Shaping a nanobody against glutamate racemase

Our target was glutamate racemase from the Patescibacteria group, an enzyme of the family that supplies D-glutamate for bacterial cell walls. The site was a largely helical surface, bordered by a short strand and loops, with both hydrophobic and charged side chains.

The target sequence, possibly a single domain: MVKEILKNISNRQIIYFGDTARLPYGTKGVDFVKKYSEKITQWLLDRGVKIIIIACHTSSALSGDYLKKQFQNVPIFDMITPTAEKISAFGFGRIGIIGTPGTIKSKAWENHLLKLNPRLEIYSLACPLLVPLVEQGWVDKKATKEIVKEYLSCFKDKKIEGLVLACTHYPMLEKVIKKVVGKKVKIINPAEILAKEVGKFLKENLEADYLPSSAKVTDGFQGNGYQIFFSDEPYNFKKISRMCFNKKIKPTILDPF

The starting nanobody: EVQLAESGGGLVEPGGSLRLSCAASGRTSRIKFMGWGRQAPGKQRELVATILSETITLYVDSVKGRFTISRDNAKNTVYLQMNSLKPEDTAVYYCNAYIQYDVTEASESWGQGTQVTVSS

This is the structural model for those sequences.
Amino acid sequence: MVKEILKNISNRQIIYFGDTARLPYGTKGVDFVKKYSEKITQWLLDRGVKIIIIACHTSSALSGDYLKKQFQNVPIFDMITPTAEKISAFGFGRIGIIGTPGTIKSKAWENHLLKLNPRLEIYSLACPLLVPLVEQGWVDKKATKEIVKEYLSCFKDKKIEGLVLACTHYPMLEKVIKKVVGKKVKIINPAEILAKEVGKFLKENLEADYLPSSAKVTDGFQGNGYQIFFSDEPYNFKKISRMCFNKKIKPTILDPF
Amino acid sequence: EVQLAESGGGLVEPGGSLRLSCAASGRTSRIKFMGWGRQAPGKQRELVATILSETITLYVDSVKGRFTISRDNAKNTVYLQMNSLKPEDTAVYYCNAYIQYDVTEASESWGQGTQVTVSS
């Protein structure tokens, strides 16, 4: 997710907050997710951000519309809305969605998609093993291919035209997924679509604070225009940092709640 | 609905062994995968081992070679043989099952957990 955003807005200032003290959100109740998503949003606004990006599928599913209603004076981008609009524009009749159990159970994808096209046939599937497989680095294992086959076998006779990867980890498995569902199925990465939509919005609508041309970074930044906060010490941060940010990054541990 | 019951946890010295069992009951005919996760104090739950079939198993690197997952289909029971236990293996161990009834109806079930403590 963050890597795709950085490709499209690389000369902008970014504040990232990861609520690691309260993970996983995928098993929390809706009110809990709304409460802390609202607190995180307010915390970011207090630090002077001009737009909010919800970079988590679960938070987008459970709190995205709520946050847009609560914070009407700031642009808020979620993982679902830009992709739902793109799918509607493609004119697909039959799509698959794979995601975490929380994302799929929320019906947020179905609700957004059916509002735009009530005739769309949607086949949603929770794939809980795929996150652990990616986090262990097992994207090329034979057993990984067999697990993906077992999950996605249910789509074989549904003739889906597109498959939404509704989890930030799943694009790492795109090659295996493509082999299993076939080359005629369009693989849809919401992070890529969101990043392009944010980049377009910033170019067209906001004067942004750009990084200094000299590359020396000022107050509170880590030399690349990023401020990275976690509410608790993240497990395997070095691995996550290289995977998500493609750089060595020093985070600030701060639980403001 | 699928219900999972773990057993076999306990206190063991470093280097010792334990065998965990997880019996599945209820609507078990649609179980696709079974496995084990664990959660150490102050940590997130992590994958330990998963089994699809007798020949398709996965292990997290920290337990590979020491733990063996197996399944008795007649009893709808999955086992975790844990050998050469280390203090780092101390955690609550949870059984899980992934159940798929059709394309749009799937669930994940977790047991209540069984404590494994490795200390002298």

Residues are numbered sequentially along each chain, without an antibody numbering scheme. All structures and effects came from comparing computed models of the complex, and none was measured. Each candidate was built on the current lead and judged against it.

We began with serine in place of Gln100, a CDR3 residue that only grazed the target's Leu125. With this mutation, predicted affinity stayed about where it was. The serine made no consistent contact, suggesting that the glutamine had contributed little. The starting design remained the lead.

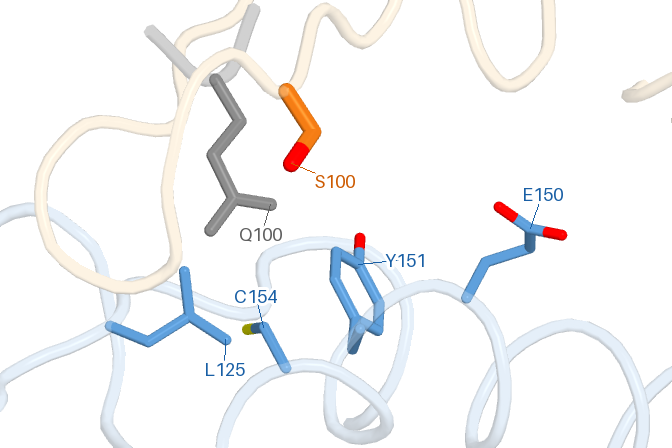
Serine in place of Gln100 near the target's Leu125, Glu150, Tyr151 and Cys154, with the old side chain gray, the new one orange and target residues blue. The close-ups each come from a single predicted structure, whose polar contacts are dashed; the description keeps to bonds found in a majority of the models.

Next came arginine in place of Leu58, in CDR2, where the leucine lay against the target's Leu133, Trp138 and Ala143. This mutation was expected to make binding far weaker, and we set it aside. The nanobody could no longer be placed reliably on the target. Most likely, a long, charged side chain could not be accommodated in that hydrophobic patch.

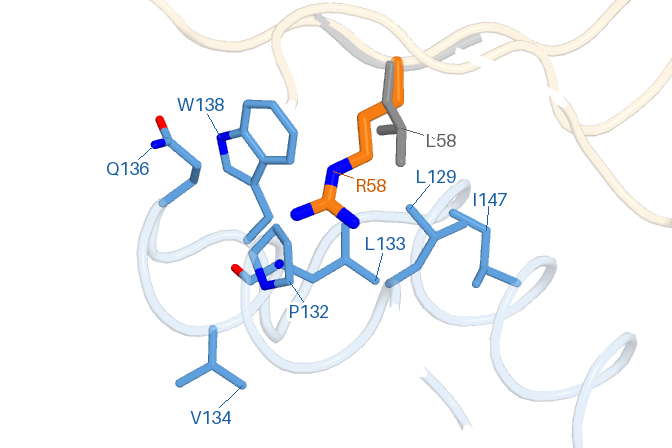
Arginine in place of Leu58, overlaid on the earlier pose, with the target's Leu129, Pro132, Leu133, Trp138 and Ile147.

Another candidate had phenylalanine in place of Thr104, a CDR3 residue that brushed the target's Ile122, Tyr123 and Ser124. The complex was predicted to form about as readily as before, so the lead stood. The ring rested on the target's Tyr123, Cys154, Phe155 and Lys158, but the binder's Val103 lost touch with Tyr123 and Lys158. One residue seemed simply to have taken over its neighbor's work.

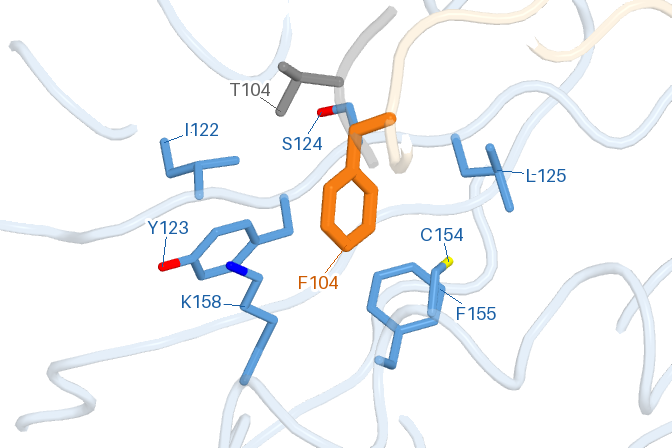
Phenylalanine in place of Thr104, with the target's Tyr123, Cys154, Phe155 and Lys158.

We then had a pair of mutations, valine in place of Tyr59 in CDR2 and alanine in place of Gln100. The old residues lightly touched the target's Trp138 and Leu125, respectively. In silico, affinity improved, and this candidate became the current lead.

Val59 still only skimmed the target's Trp138, and Ala100 skimmed its Cys154. The larger changes lay elsewhere. The binder's Gln44, Ile56 and Val60 gained contact with the target's Pro24, Lys142 and Trp138, respectively. Meanwhile, the binder's Lys32 lost its salt bridge to the target's Glu150, and the binder's Tyr98 lost both a hydrogen bond to the backbone of the target's Ala126 and contact with Pro128. The nanobody may have settled a little differently, but neither mutation could be credited alone.

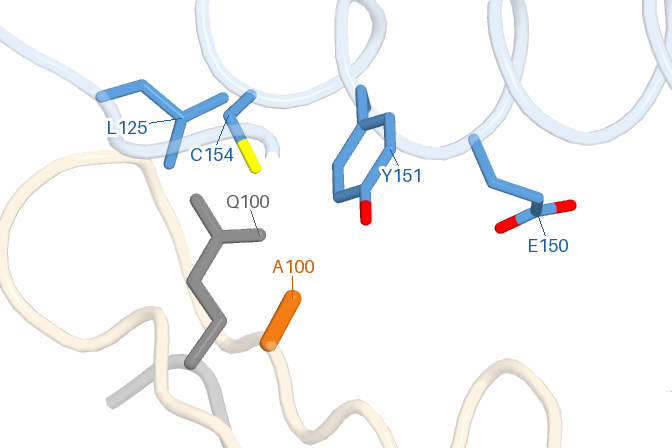
Alanine in place of Gln100, with the target's Leu125, Glu150, Tyr151 and Cys154.

In CDR1, we tried arginine in place of Lys32, which lay against the target's Glu150. The modeled complex suggested essentially unchanged binding, and we kept the lysine. Arginine leaned on the same glutamate, so either long, positive side chain appeared to serve.

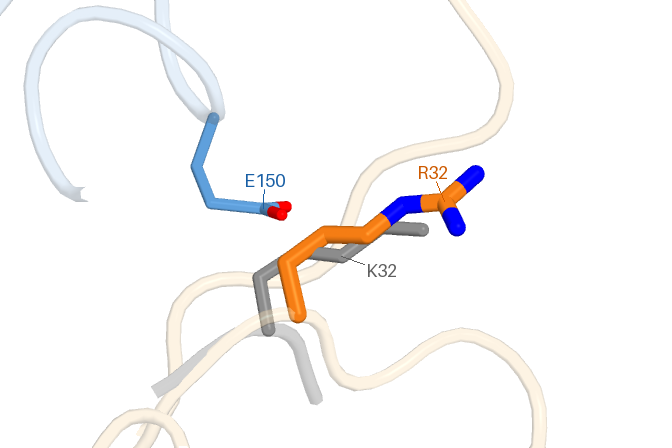
Arginine in place of Lys32 beside the target's Glu150.

Back in CDR3 came phenylalanine in place of Glu108, which rested on the target's Pro128. With this mutation, predicted affinity rose, and the candidate took over as lead. The ring covered both Pro128 and Leu129 on the target, although the binder's Leu58 and Val103 lost contact with the target's Leu133 and Leu125, respectively. Proline and leucine offer a nonpolar surface, which probably suited a ring better than a carboxylate that prefers water.

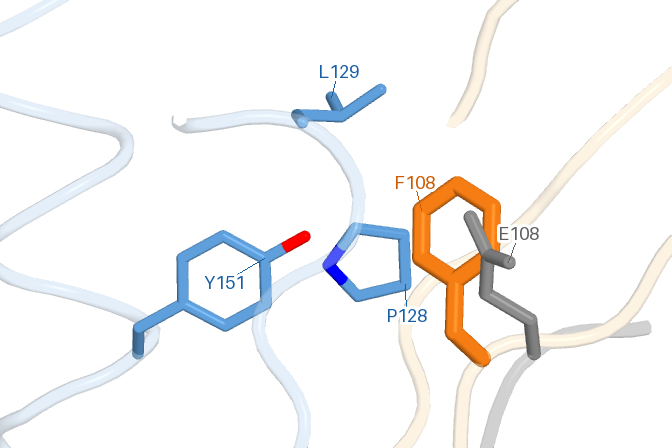
Phenylalanine in place of Glu108, with the target's Pro128, Leu129 and Tyr151.

The next candidate carried phenylalanine in place of Tyr98, a CDR3 residue then sitting against the target's Tyr151. This mutation was expected to make binding tighter, and we carried it forward. Phe98 kept that contact and also reached the target's Leu125 and Cys154. The tyrosine's hydrogen bond to the target had already gone, so removing the hydroxyl plausibly cost little and let the ring nestle among nonpolar neighbors.

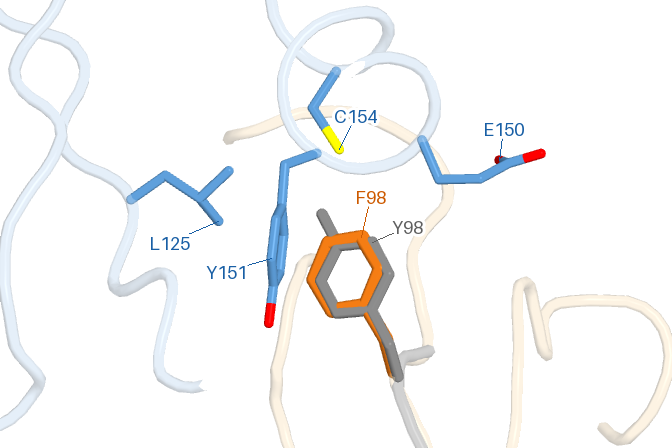
Phenylalanine in place of Tyr98, with the target's Leu125, Glu150, Tyr151 and Cys154.

We then tried glutamate in place of Thr104, which by now lay against the target's Tyr123. The complex was predicted to form about as readily as the lead's, and threonine stayed. Glutamate kept the contact and added a salt bridge to the target's Lys158. At the rim of an interface, water competes for charged groups, which may explain why the bridge brought no clear gain.

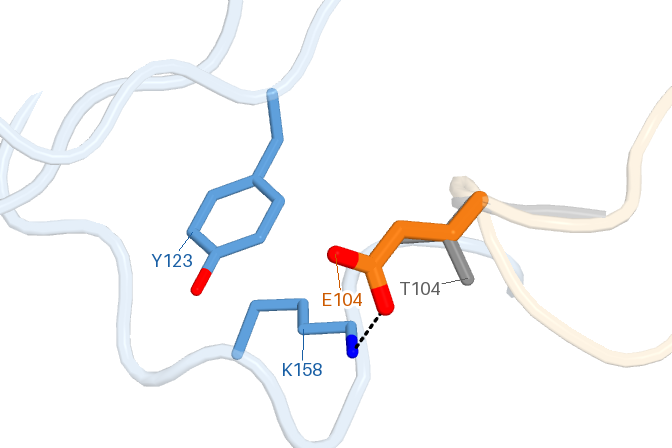
Glutamate in place of Thr104, with the target's Tyr123 and Lys158.

Then came leucine in place of Phe98, whose ring touched the target's Leu125, Tyr151 and Cys154. In silico, affinity declined sharply relative to the current lead, and phenylalanine was retained. No dependable binding arrangement emerged. Since both tyrosine and phenylalanine had fitted here, hydrophobicity alone was apparently insufficient, and the size and flat shape of a ring mattered.

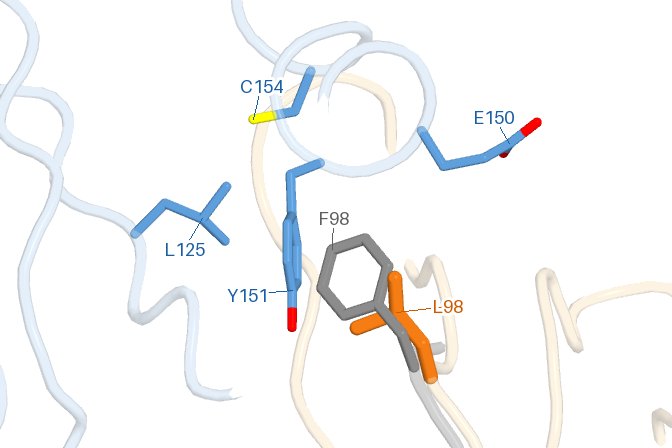
Leucine in place of Phe98, with the target's Leu125, Glu150, Tyr151 and Cys154.

Another CDR3 candidate had phenylalanine in place of Val103. The valine sat among the target's Tyr123, Cys154, Phe155 and Lys158, and its backbone formed a hydrogen bond with that of Cys154. The modeled complex suggested much looser binding, so valine stayed.

The ring touched the target's Tyr123, Ser124, Cys154 and Phe155, but the backbone bond and the Lys158 contact disappeared. The binder's Asp102 also lost its salt bridge to that lysine, and Phe98 slipped off the target's Leu125. New contacts from the binder's Phe98 and Phe108 to the target's Glu150 and Tyr151, respectively, did not compensate. The extra bulk probably pushed the loop out of position.

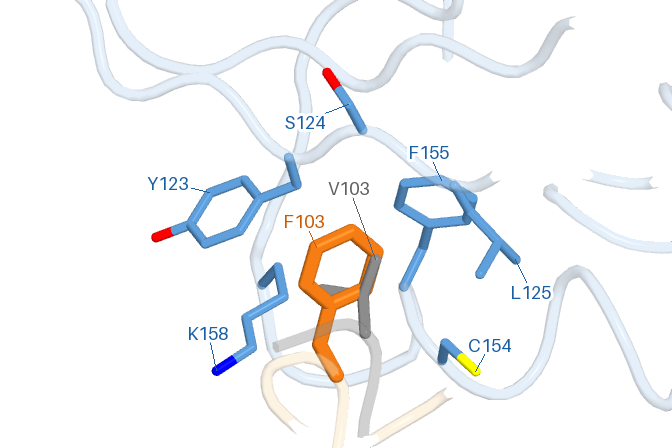
Phenylalanine in place of Val103, with the target's Tyr123, Ser124, Cys154, Phe155 and Lys158.

In CDR1, we tried aspartate in place of Phe33, which lay against the target's Leu129, Ile147, Glu150 and Tyr151. With this mutation, predicted affinity fell steeply, and the lead was unchanged. The model found no convincing placement for the nanobody. Aspartate removed a broad nonpolar surface and put a negative charge near the target's Glu150, and either could have done the damage.

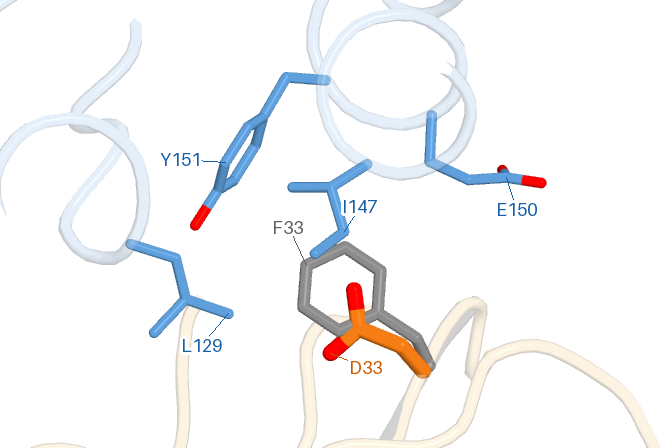
Aspartate in place of Phe33, overlaid on the earlier pose, with the target's Leu129, Ile147, Glu150 and Tyr151.

Next was tyrosine in place of Phe108, the ring covering the target's Pro128 and Leu129. This mutation was expected to make binding weaker, and it was not kept. Tyrosine held on to Pro128 and both touched and hydrogen-bonded to the target's Tyr151, but it left Leu129. The new bond seemed a poor trade for that hydrophobic contact.

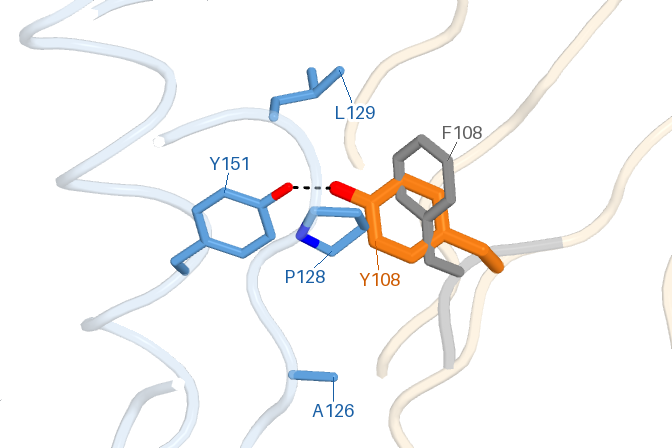
Tyrosine in place of Phe108, with the target's Pro128, Leu129 and Tyr151.

We also tried asparagine in place of Lys32, the lysine beside the target's Glu150. The complex was predicted to form less readily, so lysine remained. Asparagine still touched the glutamate and even made a hydrogen bond to it, so the contacts alone did not explain the loss. Given that arginine had been tolerated, length or positive charge may have helped, even without a salt bridge.

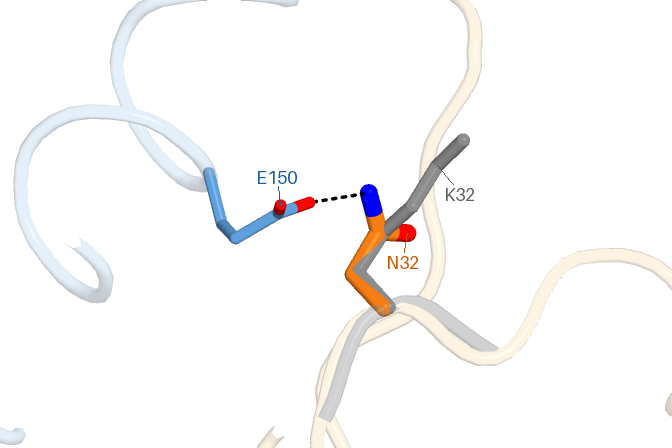
Asparagine in place of Lys32 beside the target's Glu150.

A further candidate combined tyrosine in place of Leu52, in CDR2, with methionine in place of Asp102, in CDR3. The leucine rested on the target's Ala143, Glu146 and Ile147, while the aspartate formed a salt bridge with its Lys158. In silico, affinity dropped far below that of the current lead, and neither mutation was kept. The complex had no trustworthy geometry. Tyrosine may have crowded the target's helix, and methionine could not keep the charge pairing, but their effects could not be separated.

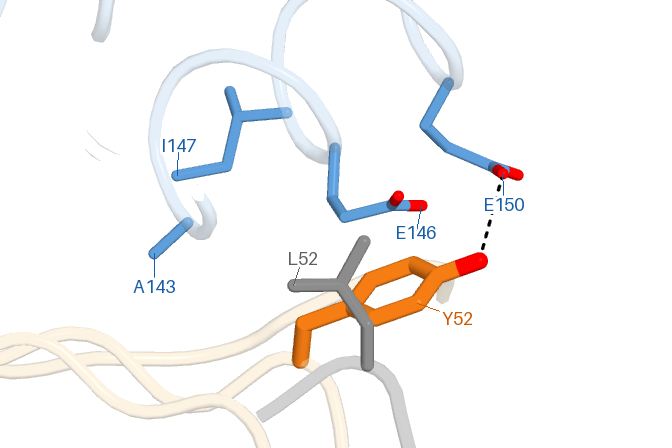
Tyrosine in place of Leu52, with the target's Ala143, Glu146, Ile147 and Glu150.

We returned to CDR3 with isoleucine in place of Thr104, which touched the target's Tyr123. The modeled complex suggested little or no change in binding, and we kept threonine. Isoleucine reached the target's Lys158 as well as Tyr123. With aromatic, acidic and aliphatic replacements all making little difference, this looked like a permissive position at the edge.

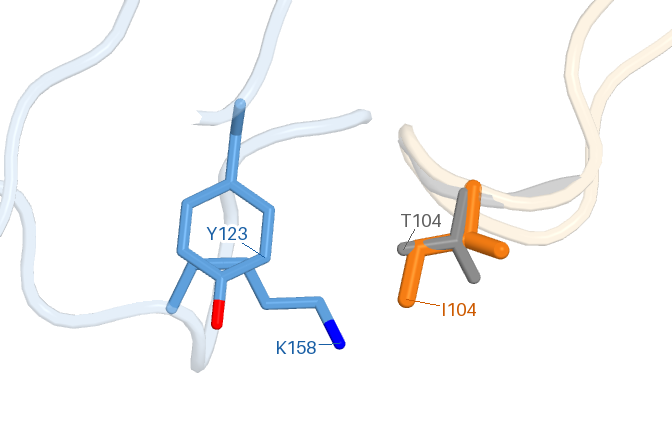
Isoleucine in place of Thr104, with the target's Tyr123 and Lys158.

The best design overall thus carried valine in place of Tyr59, alanine in place of Gln100, and phenylalanine in place of both Tyr98 and Glu108. Its interface was modeled with confidence, and it was predicted to bind far better than the starting nanobody.

Its sequence: EVQLAESGGGLVEPGGSLRLSCAASGRTSRIKFMGWGRQAPGKQRELVATILSETITLVVDSVKGRFTISRDNAKNTVYLQMNSLKPEDTAVYYCNAFIAYDVTEASFSWGQGTQVTVSS

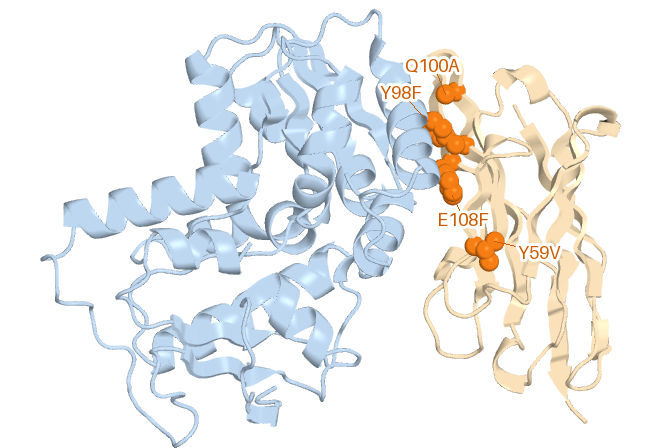
The final complex, with the target pale blue, the binder pale orange and side chains that differ from the start as orange spheres.

So what did this target want? Above all, the predictions favored well-fitted nonpolar side chains. They favored binder phenylalanines at 33, 98 and 108, together covering the target's Leu125, Pro128, Leu129, Ile147, Tyr151 and Cys154. They also favored leucine at binder position 58, against the target's Trp138 patch, and a compact valine at 103, with its backbone bonded to the target's Cys154. A long, positive side chain was preferred at binder position 32, near the target's Glu150, while position 104 accepted everything tried. The binder's Leu52 and Asp102 were best left alone, though they were only tested together.

The predictions argued against arginine at binder position 58, aspartate at 33, extra bulk at 103, losing the ring at 98, and ring hydroxyls at 98 or 108. An added hydrogen bond or salt bridge was never enough in itself to improve predicted binding.